A Nanobody Against a Helical Site on a Bacterial DUF465 Protein

How can a binder grip a surface that is greasy in the middle and charged around it? The target is a DUF465 domain-containing protein from Bacteria, and the site considered here lies mostly on its helices. Leucine and alanine offer a nonpolar surface, while lysine, arginine, glutamate and aspartate sit close by. A binder has to cover the first without leaving the second poorly matched. The structures and the outcomes below are all computed; none of it has been measured.

Target sequence: MANSQQLRETLLRTDEEFRRLTEQHQDLKTRLHTLSHQLSRNGTEDLEKATLKKRKLQLKDRMEEILRQRHSPTDLATIGPSI

The binder is a nanobody, a single antibody domain that reaches its target with three loops, CDR1 to CDR3, and here with part of its framework too. Its residues are numbered sequentially along the chain.

Starting nanobody: QVQLVESGGGLVQAGGSLRLSCTASGRTSNIYALAWFRQAPGKEREFLATVFVNNNEPYYMDSVKGRFTISRDKGKNTVYLQMDSLKPEDTAVYYCTAISARGKLALYWGQGTQVTVSS

In silico complex, binder last:
């Protein structure tokens, strides 16, 4: 847990993709909070909320995948350069 | 750039069932989700359900959950809405939509198909 948080902090400083995904994830979290307090008038806000929830999960999954790839150098040695 | 064609609407008795279909064509590679809306005369459009293309995961509004089922063929851009236990208040024009995930939502709309539920 502490090792994973240290890796996150390092990636935020050094990995442009991880930083971008983190910023996008936070933006979606903020937008979803705003939408949770709005009255839908023509259904478009309800659709937006559904799509943003899905995209937020996809961003989180991608960020966790990056963490696993950077955290497990032994897996790279086992798999080799075939990827 | 996406064209949508709905079909399967018609007249049905209360308690009956209908299955709507919608086929997307054109530049379909960027479609993130396919969805159904409806609009009754004099009312605002209502979002009903969506299905996400990457894993066919459905999402339903509470108003139709348990009565309507959204699905699609894997690898195709055809979406279905199975409507069961139909009520007169389900009478509306039903619209298929396609959602692109490039930045903001870009919505494409079909022409609609009429569903009429008689009591």
């Amino acid at each position: 847990m502490a090792n994973s948080q240290q890796l996150r902090e390092t990636l935020l400083r050094t990995d442009e993709e991880f930083r971008r995904l983190t910023e996008q994830h936070q933006d979606l979290k903020t937008r979803l909070h705003t939408l949770s307090h709005q009255l839908s008038r023509n259904g478009t806000e309800d659709l937006e909320k559904a799509t943003l929830k899905k995209r937020k999960l996809q961003l989180k999954d991608r960020m966790e995948e990056i963490l696993r790839q950077r955290h497990s150098p032994t897996d790279l040695a086992t798999i080799g350069p075939s990827i | 750039q996406v064209q949508l064609v709905e079909s399967g609407g018609g007249l049905v008795q209360a308690g009956g069932s209908l299955r709507l279909s919608c086929t997307a064509s054109g530049r379909t590679s960027n479609i993130y989700a396919l969805a159904w809306f409806r609009q009754a005369p004099g009312k605002e459009r209502e979002f009903l359900a969506t299905v996400f293309v990457n894993n066919n995961e459905p999402y339903y509004m509470d108003s139709v959950k348990g009565r309507f089922t959204i699905s699609r063929d894997k690898g195709k851009n055809t979406v279905y809405l199975q409507m069961d236990s139909l009520k007169p208040e389900d009478t509306a024009v039903y619209y298929c939509t396609a959602i692109s995930a490039r930045g903001k939502l870009a919505l494409y709309w079909g022409q609609g198909t009429q569903v009429t539920v008689s009591s």

In the starting model, the binder's A35, F37, F47, T50 and I99 gather around the target's L47. Y32 and F52 reach T51, Y59 covers A50, and E57 pairs with the positive K54. Each step below tests a replacement on the parent, meaning the best design so far.

Step 1. Problem: L107, in the binder's CDR3, rests on the target's T44. What happens with L107R, which puts a long, positive side chain there? Solution: The replacement is predicted to diminish binding, and the parent is kept. L107 makes a nonpolar contact with T44, whereas the model gives no dependable placement for R107. A likely reason is that a charged group gains too little here to repay the loss of a greasy one.

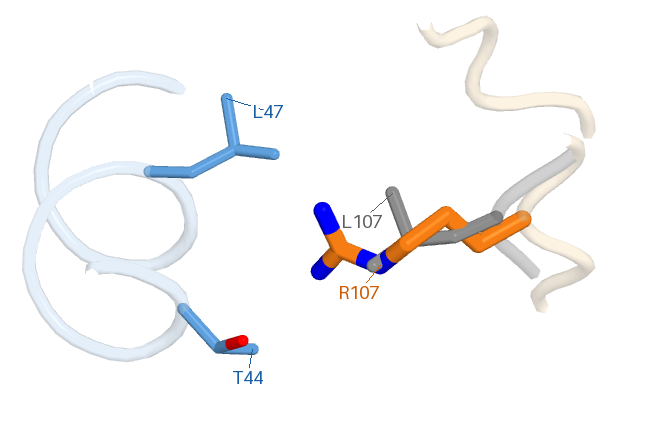
Close-up of L107R laid onto the parent's pose, with the old side chain gray, the new one orange and the target's T44 and L47 blue. Each close-up shows one of several predicted models, with close polar atoms joined by dashes; a bond that most other predictions lack is treated as absent in the text.

Step 2. Problem: T50, in CDR2, touches the target's L47. Can T50S, which trims away one methyl group, do the same job? Solution: No; it is predicted to be strongly deleterious, so the parent stands. T50 packs against L47, but S50 cannot be placed reliably. The missing methyl may matter because it is the nonpolar part of a small side chain facing a leucine.

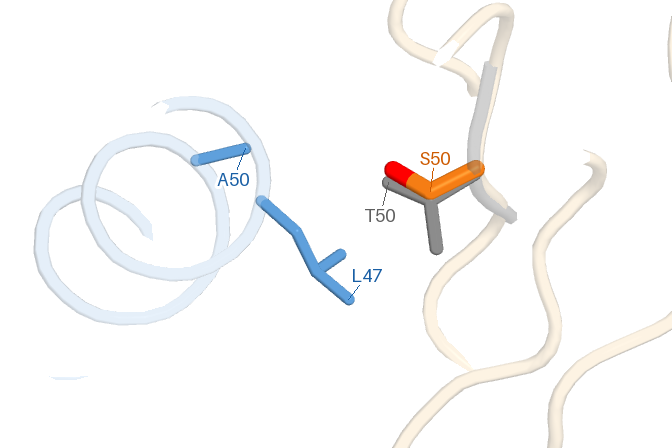
Close-up of T50S laid onto the parent's pose, with the target's L47 and A50.

Step 3. Problem: In CDR2, F52 lies over the target's T51 and K54, and N55 hydrogen-bonds to K54. Could F52N and N55F together, which move the aromatic ring along the loop, serve as well? Solution: This pair is predicted to diminish binding greatly, and the parent does not change. Neither new residue has a trustworthy position in the model. The pair removes both a ring and a polar partner from their places, but the step cannot say which loss counts for more.

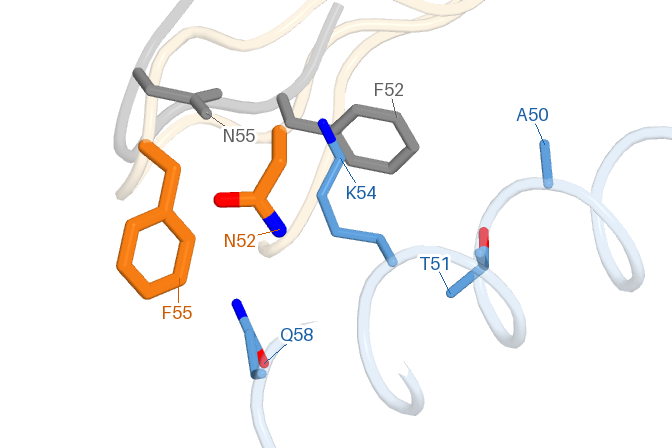
Close-up of F52N and N55F, with the target's A50, T51, K54 and Q58.

Step 4. Problem: Y32, in CDR1, packs on the target's T51 and hydrogen-bonds to Q58, while F52 covers T51 and K54. What if both rings go, through Y32A and F52N? Solution: A large loss of binding is predicted, and the parent carries on. The old contacts cannot be traced to A32 or N52, whose positions are uncertain. Losing two aromatic surfaces at once plausibly strips cover from T51, though the two effects remain tangled.

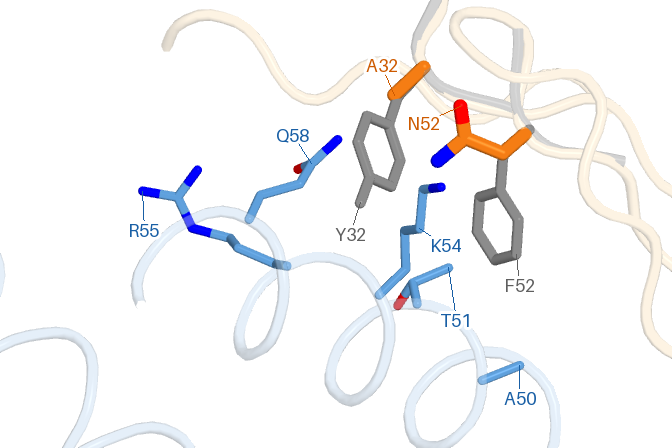
Close-up of Y32A and F52N laid onto the parent's pose, with the target's A50, T51, K54, R55 and Q58.

Step 5. Problem: T50 returns, this time as T50K. Is there use for a longer, positive side chain beside the target's L47? Solution: The replacement is predicted to be deleterious, and the parent is retained. T50 meets L47 with a small, partly nonpolar side chain; K50 has no settled place in the model. Lysine's charge and bulk both seem ill suited to a close contact with leucine.

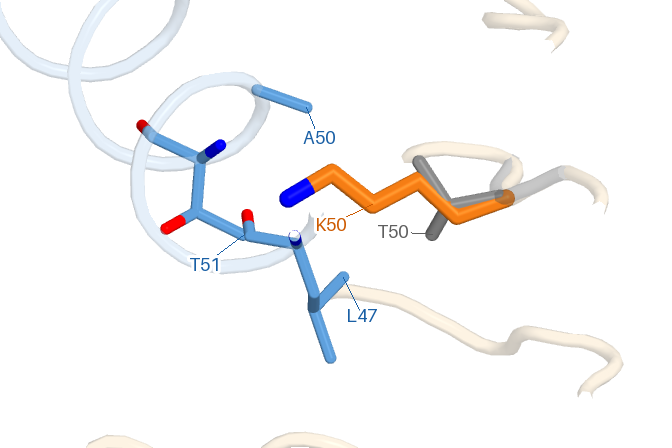
Close-up of T50K laid onto the parent's pose, with the target's L47, A50 and T51.

Step 6. Problem: Y59, in CDR2, sets its ring against the target's small A50. Would Y59P, compact and rigid, fill the role? Solution: Binding is predicted to diminish sharply, leaving the parent in place. The tyrosine's contact with A50 has no reliable counterpart from P59. Proline lacks the broad aromatic face, which may be part of the cost.

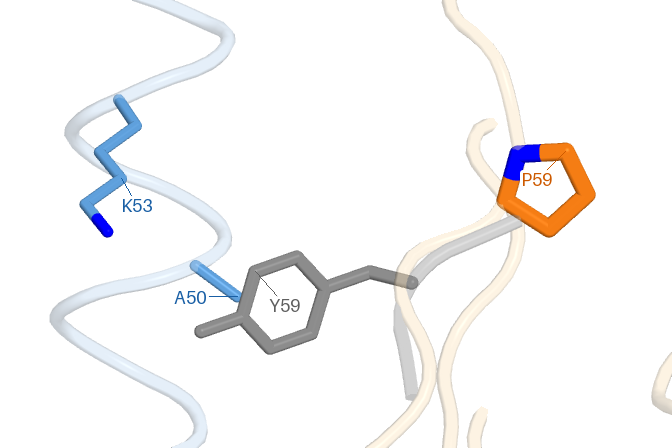
Close-up of Y59P laid onto the parent's pose, with the target's A50 and K53.

Step 7. Problem: K54 on the target is positive, so does it welcome an acid? F52D supplies one, alongside N54H at a neighbor that only grazes K54 and Q58. Solution: Together they are predicted to be strongly deleterious, and the parent remains. F52 had packed on T51 and K54, yet neither D52 nor H54 can be placed with assurance. The possible attraction to K54 apparently does not make up for the lost ring, although the share due to N54H is unknown.

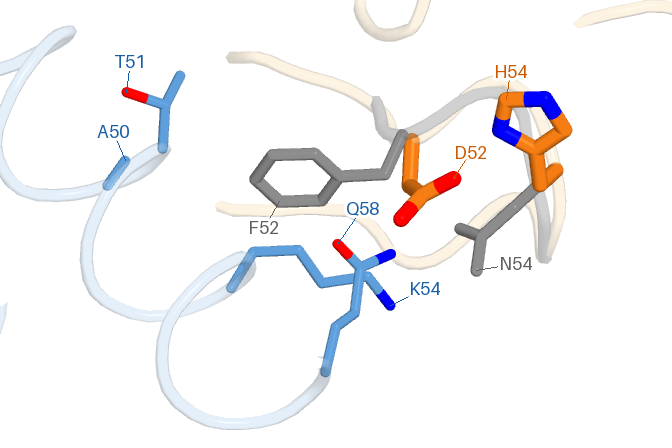
Close-up of F52D and N54H laid onto the parent's pose, with the target's A50, T51, K54 and Q58.

Step 8. Problem: Y32 packs on the target's T51 and hydrogen-bonds to Q58. Y32F keeps the ring but drops the hydroxyl, and with it that bond. Is the trade worthwhile? Solution: It is predicted to boost binding greatly, and the design with F32 becomes the parent. The hydrogen bond goes, but F32 now packs on T51, K54, R55 and Q58. Wider contact from a fully nonpolar ring probably outweighs the single polar link.

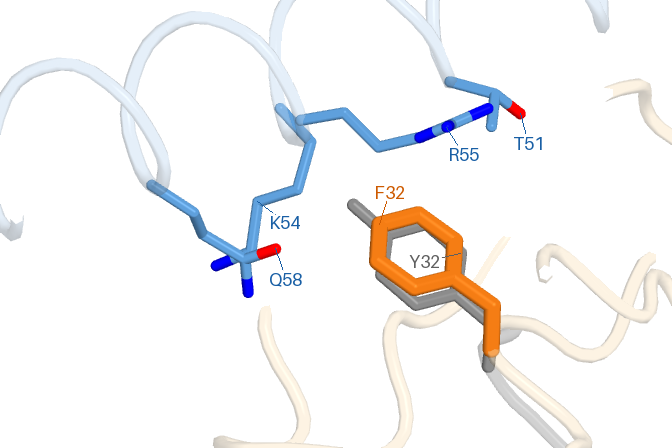
Close-up of Y32F, with the target's T51, K54, R55 and Q58.

Step 9. Problem: E57, in CDR2, forms a salt bridge with the target's K54. Does E57D, with the same charge on a shorter side chain, do equally well? Solution: The replacement is predicted to diminish binding, so the parent is not replaced. D57 still pairs with K54, but F32 loses its contact with Q58 and N55 its hydrogen bond to K54. The shorter acid may hold its charge partner only at the expense of these neighbors.

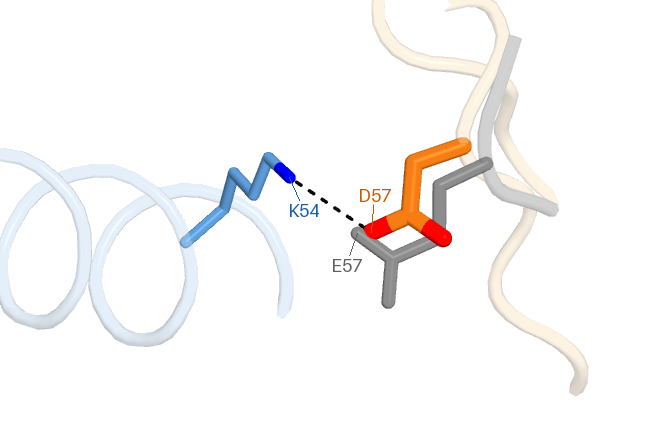
Close-up of E57D, with the target's K54.

Step 10. Problem: What does F52 contribute by itself? F52G removes the whole side chain over the target's T51 and K54. Solution: Its removal is predicted to be severely deleterious, and the parent holds. G52 has no ring to offer, and its own position is unclear. With no second replacement involved, the loss points to the aromatic side chain itself, though glycine's added flexibility could also contribute.

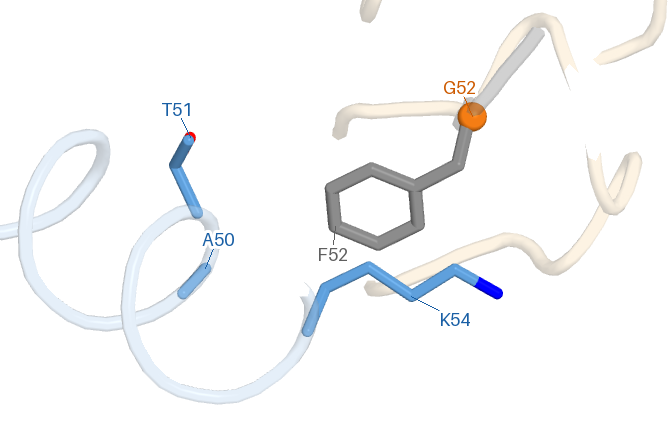
Close-up of F52G laid onto the parent's pose, with the target's A50, T51 and K54.

Step 11. Problem: If an aromatic ring suits the target's A50, is a larger one better? Y59W tests this. Solution: Binding is predicted to fall far below that of the parent, which is kept. W59 still packs on A50, just as Y59 does, so the contacts do not explain the drop. Tryptophan's extra size may be hard to accommodate.

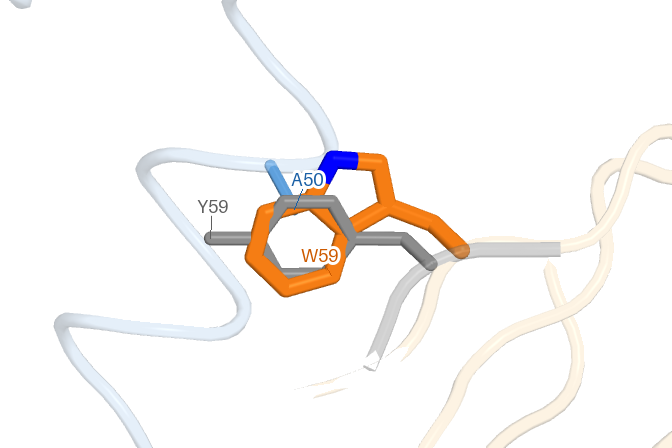
Close-up of Y59W, with the target's A50.

Step 12. Problem: In CDR3, I99 packs on the target's L47 and the small A101 touches R55. How do I99V, a slight trim, and A101L, a sizeable nonpolar extension, fare together? Solution: The pair is predicted to be beneficial, and both replacements enter the parent. V99 keeps its hold on L47, L101 reaches T51 as well as R55, and F52 gains A50. The larger leucine probably accounts for the added reach, but the pair was not separated, so the credit is shared.

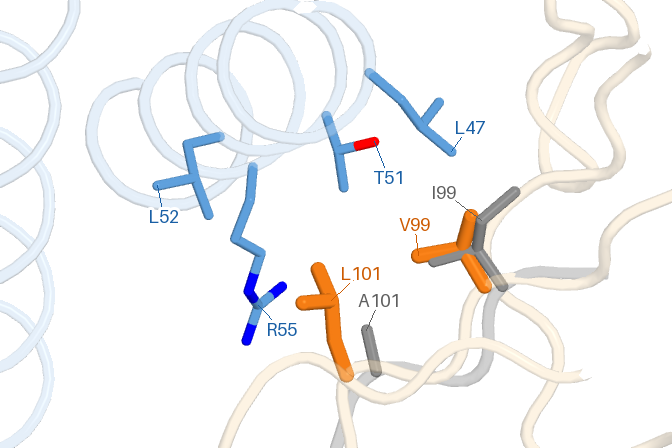
Close-up of I99V and A101L, with the target's L47, T51, L52 and R55.

Step 13. Problem: N55 hydrogen-bonds to the target's K54, and L105, in CDR3, packs on E48 and T51. Does it help to add a charge with N55D and reshape the nonpolar side chain with L105I? Solution: The two are predicted to be neutral overall, and the parent stays. D55 forms a salt bridge with K54 and I105 adds L52, while F52 loses T51. These gains and losses may roughly cancel.

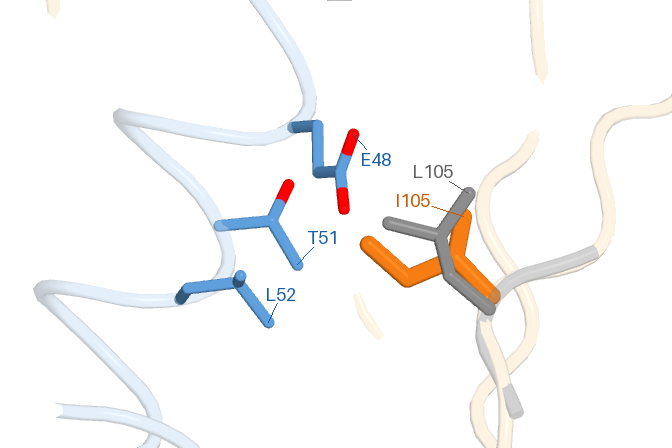
Close-up of L105I, with the target's E48, T51 and L52.

Step 14. Problem: What does L105I do alone? Solution: Its predicted effect is neutral too, so nothing is carried forward. I105 keeps E48 and T51 and adds L52, and the binder's N54 gains a hydrogen bond to K54. Isoleucine is as nonpolar as leucine and the same size, which fits the small effect; why the extra contacts bring no gain is not clear.

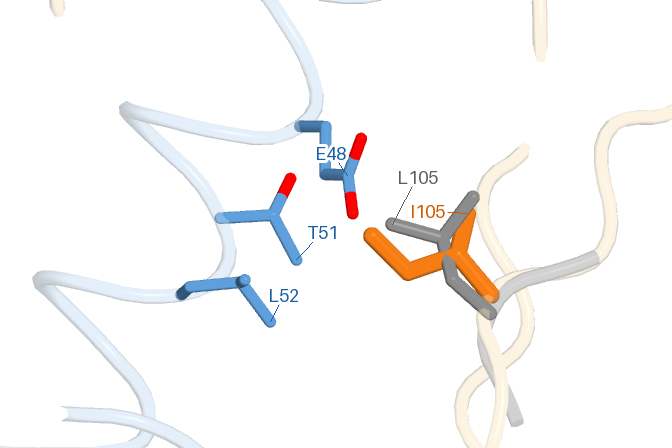
Close-up of L105I alone, with the target's E48, T51 and L52.

Step 15. Problem: F32 covers the target's T51, K54, R55 and Q58, while A35, also in CDR1, packs on L47. Could F32L and A35Y shift the aromatic ring from one position to the other? Solution: They are predicted to be strongly deleterious, and the parent is unchanged. Neither L32 nor Y35 settles into a dependable position. A lost ring at 32 and added bulk at 35 are both plausible causes, and this step cannot divide the blame.

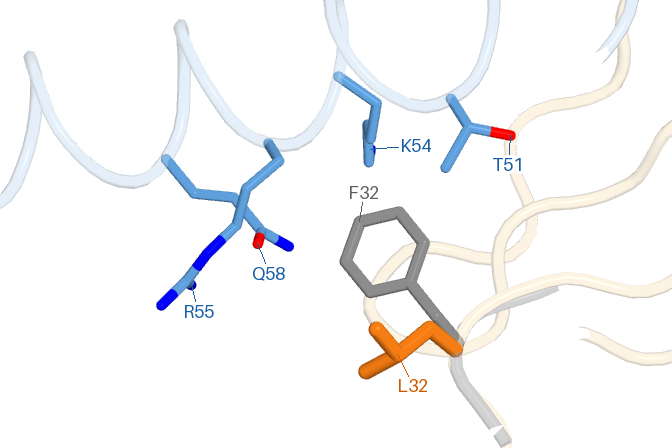
Close-up of F32L laid onto the parent's pose, with the target's T51, K54, R55 and Q58.

Step 16. Problem: N54 makes only slight contact with the target's K54 and Q58. Can it be cut back with N54A while L105V shortens a CDR3 side chain? Solution: The combination is predicted to make almost no difference, and the parent is retained. A54 still brushes Q58, V105 has only light contact with E48 and L52, and L107 picks up L47. That new contact may offset the thinner one at 105.

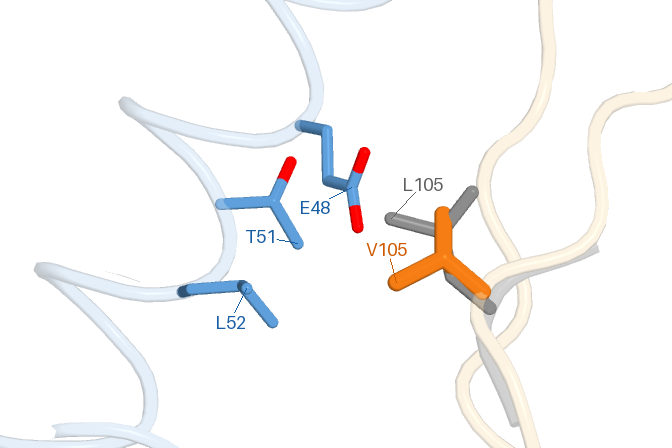
Close-up of L105V, with the target's E48, T51 and L52.

Step 17. Problem: Does L105V on its own reveal a cost? Solution: None appears; it is predicted to be neutral, and the parent continues. V105 packs on E48 but gives up T51. Valine remains nonpolar, and the contact it loses seems to matter little.

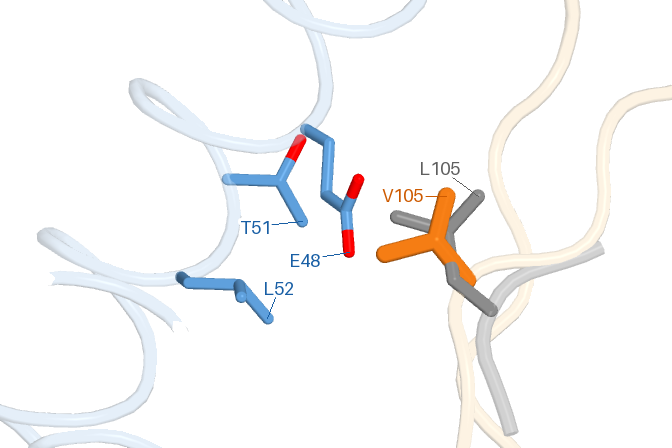
Close-up of L105V alone, with the target's E48, T51 and L52.

Step 18. Problem: F52 now packs on the target's A50, T51 and K54, and L107 on T44. Would polar side chains serve, through F52Q and L107S? Solution: Together they are predicted to diminish binding severely, and the parent is not displaced. Q52 and S107 both lack a reliable placement. Each replacement swaps a nonpolar surface for a polar one, a likely handicap here, but their separate shares are unknown.

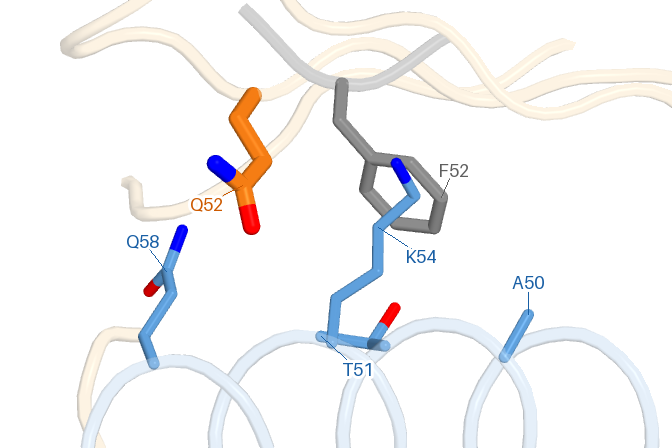
Close-up of F52Q, with the target's A50, T51, K54 and Q58.

The best design therefore carries Y32F, I99V and A101L, and is predicted to bind far better than the starting nanobody.

Final nanobody: QVQLVESGGGLVQAGGSLRLSCTASGRTSNIFALAWFRQAPGKEREFLATVFVNNNEPYYMDSVKGRFTISRDKGKNTVYLQMDSLKPEDTAVYYCTAVSLRGKLALYWGQGTQVTVSS

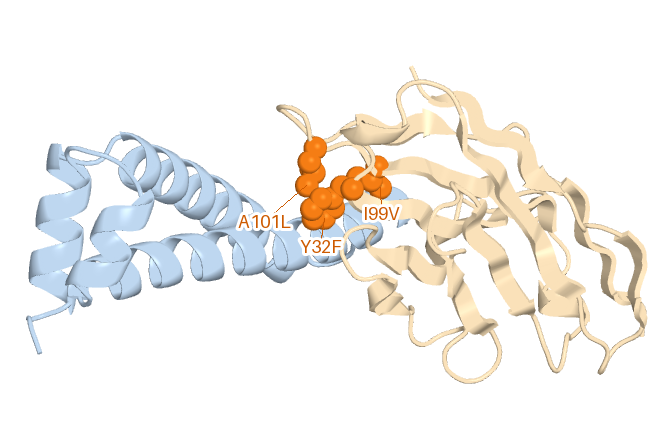
The whole final complex, with the target pale blue, the binder pale orange and the side chains that differ from the start shown as orange spheres.

What does this target want from a binder? The predictions favor aromatic side chains at three positions. At 32, phenylalanine is preferred to tyrosine, spreading over T51, K54, R55 and Q58. At 52, phenylalanine covers A50, T51 and K54; glycine alone is predicted to be costly, and every pairing that put a polar or acidic residue there also fared badly. At 59, tyrosine suits A50, while proline and even tryptophan do not.

Around L47, the predictions favor a snug nonpolar fit. Threonine at 50 outperforms both the smaller serine and the longer lysine. Valine at 99 and leucine at 101 are favored as a pair, without proof that each helps. Leucine at 107 is preferred to arginine, and serine there appeared only in a losing pair. Position 105 is tolerant: leucine, isoleucine and valine are predicted to be nearly equivalent.

K54 is best met by glutamate at 57, since aspartate keeps the charge pairing yet is predicted to bind less well. At 55, asparagine serves, and aspartate looked neutral alongside another replacement. What the predictions advise against is giving up the ring at 52 to gain polarity or charge, or assuming that a contact kept means binding kept.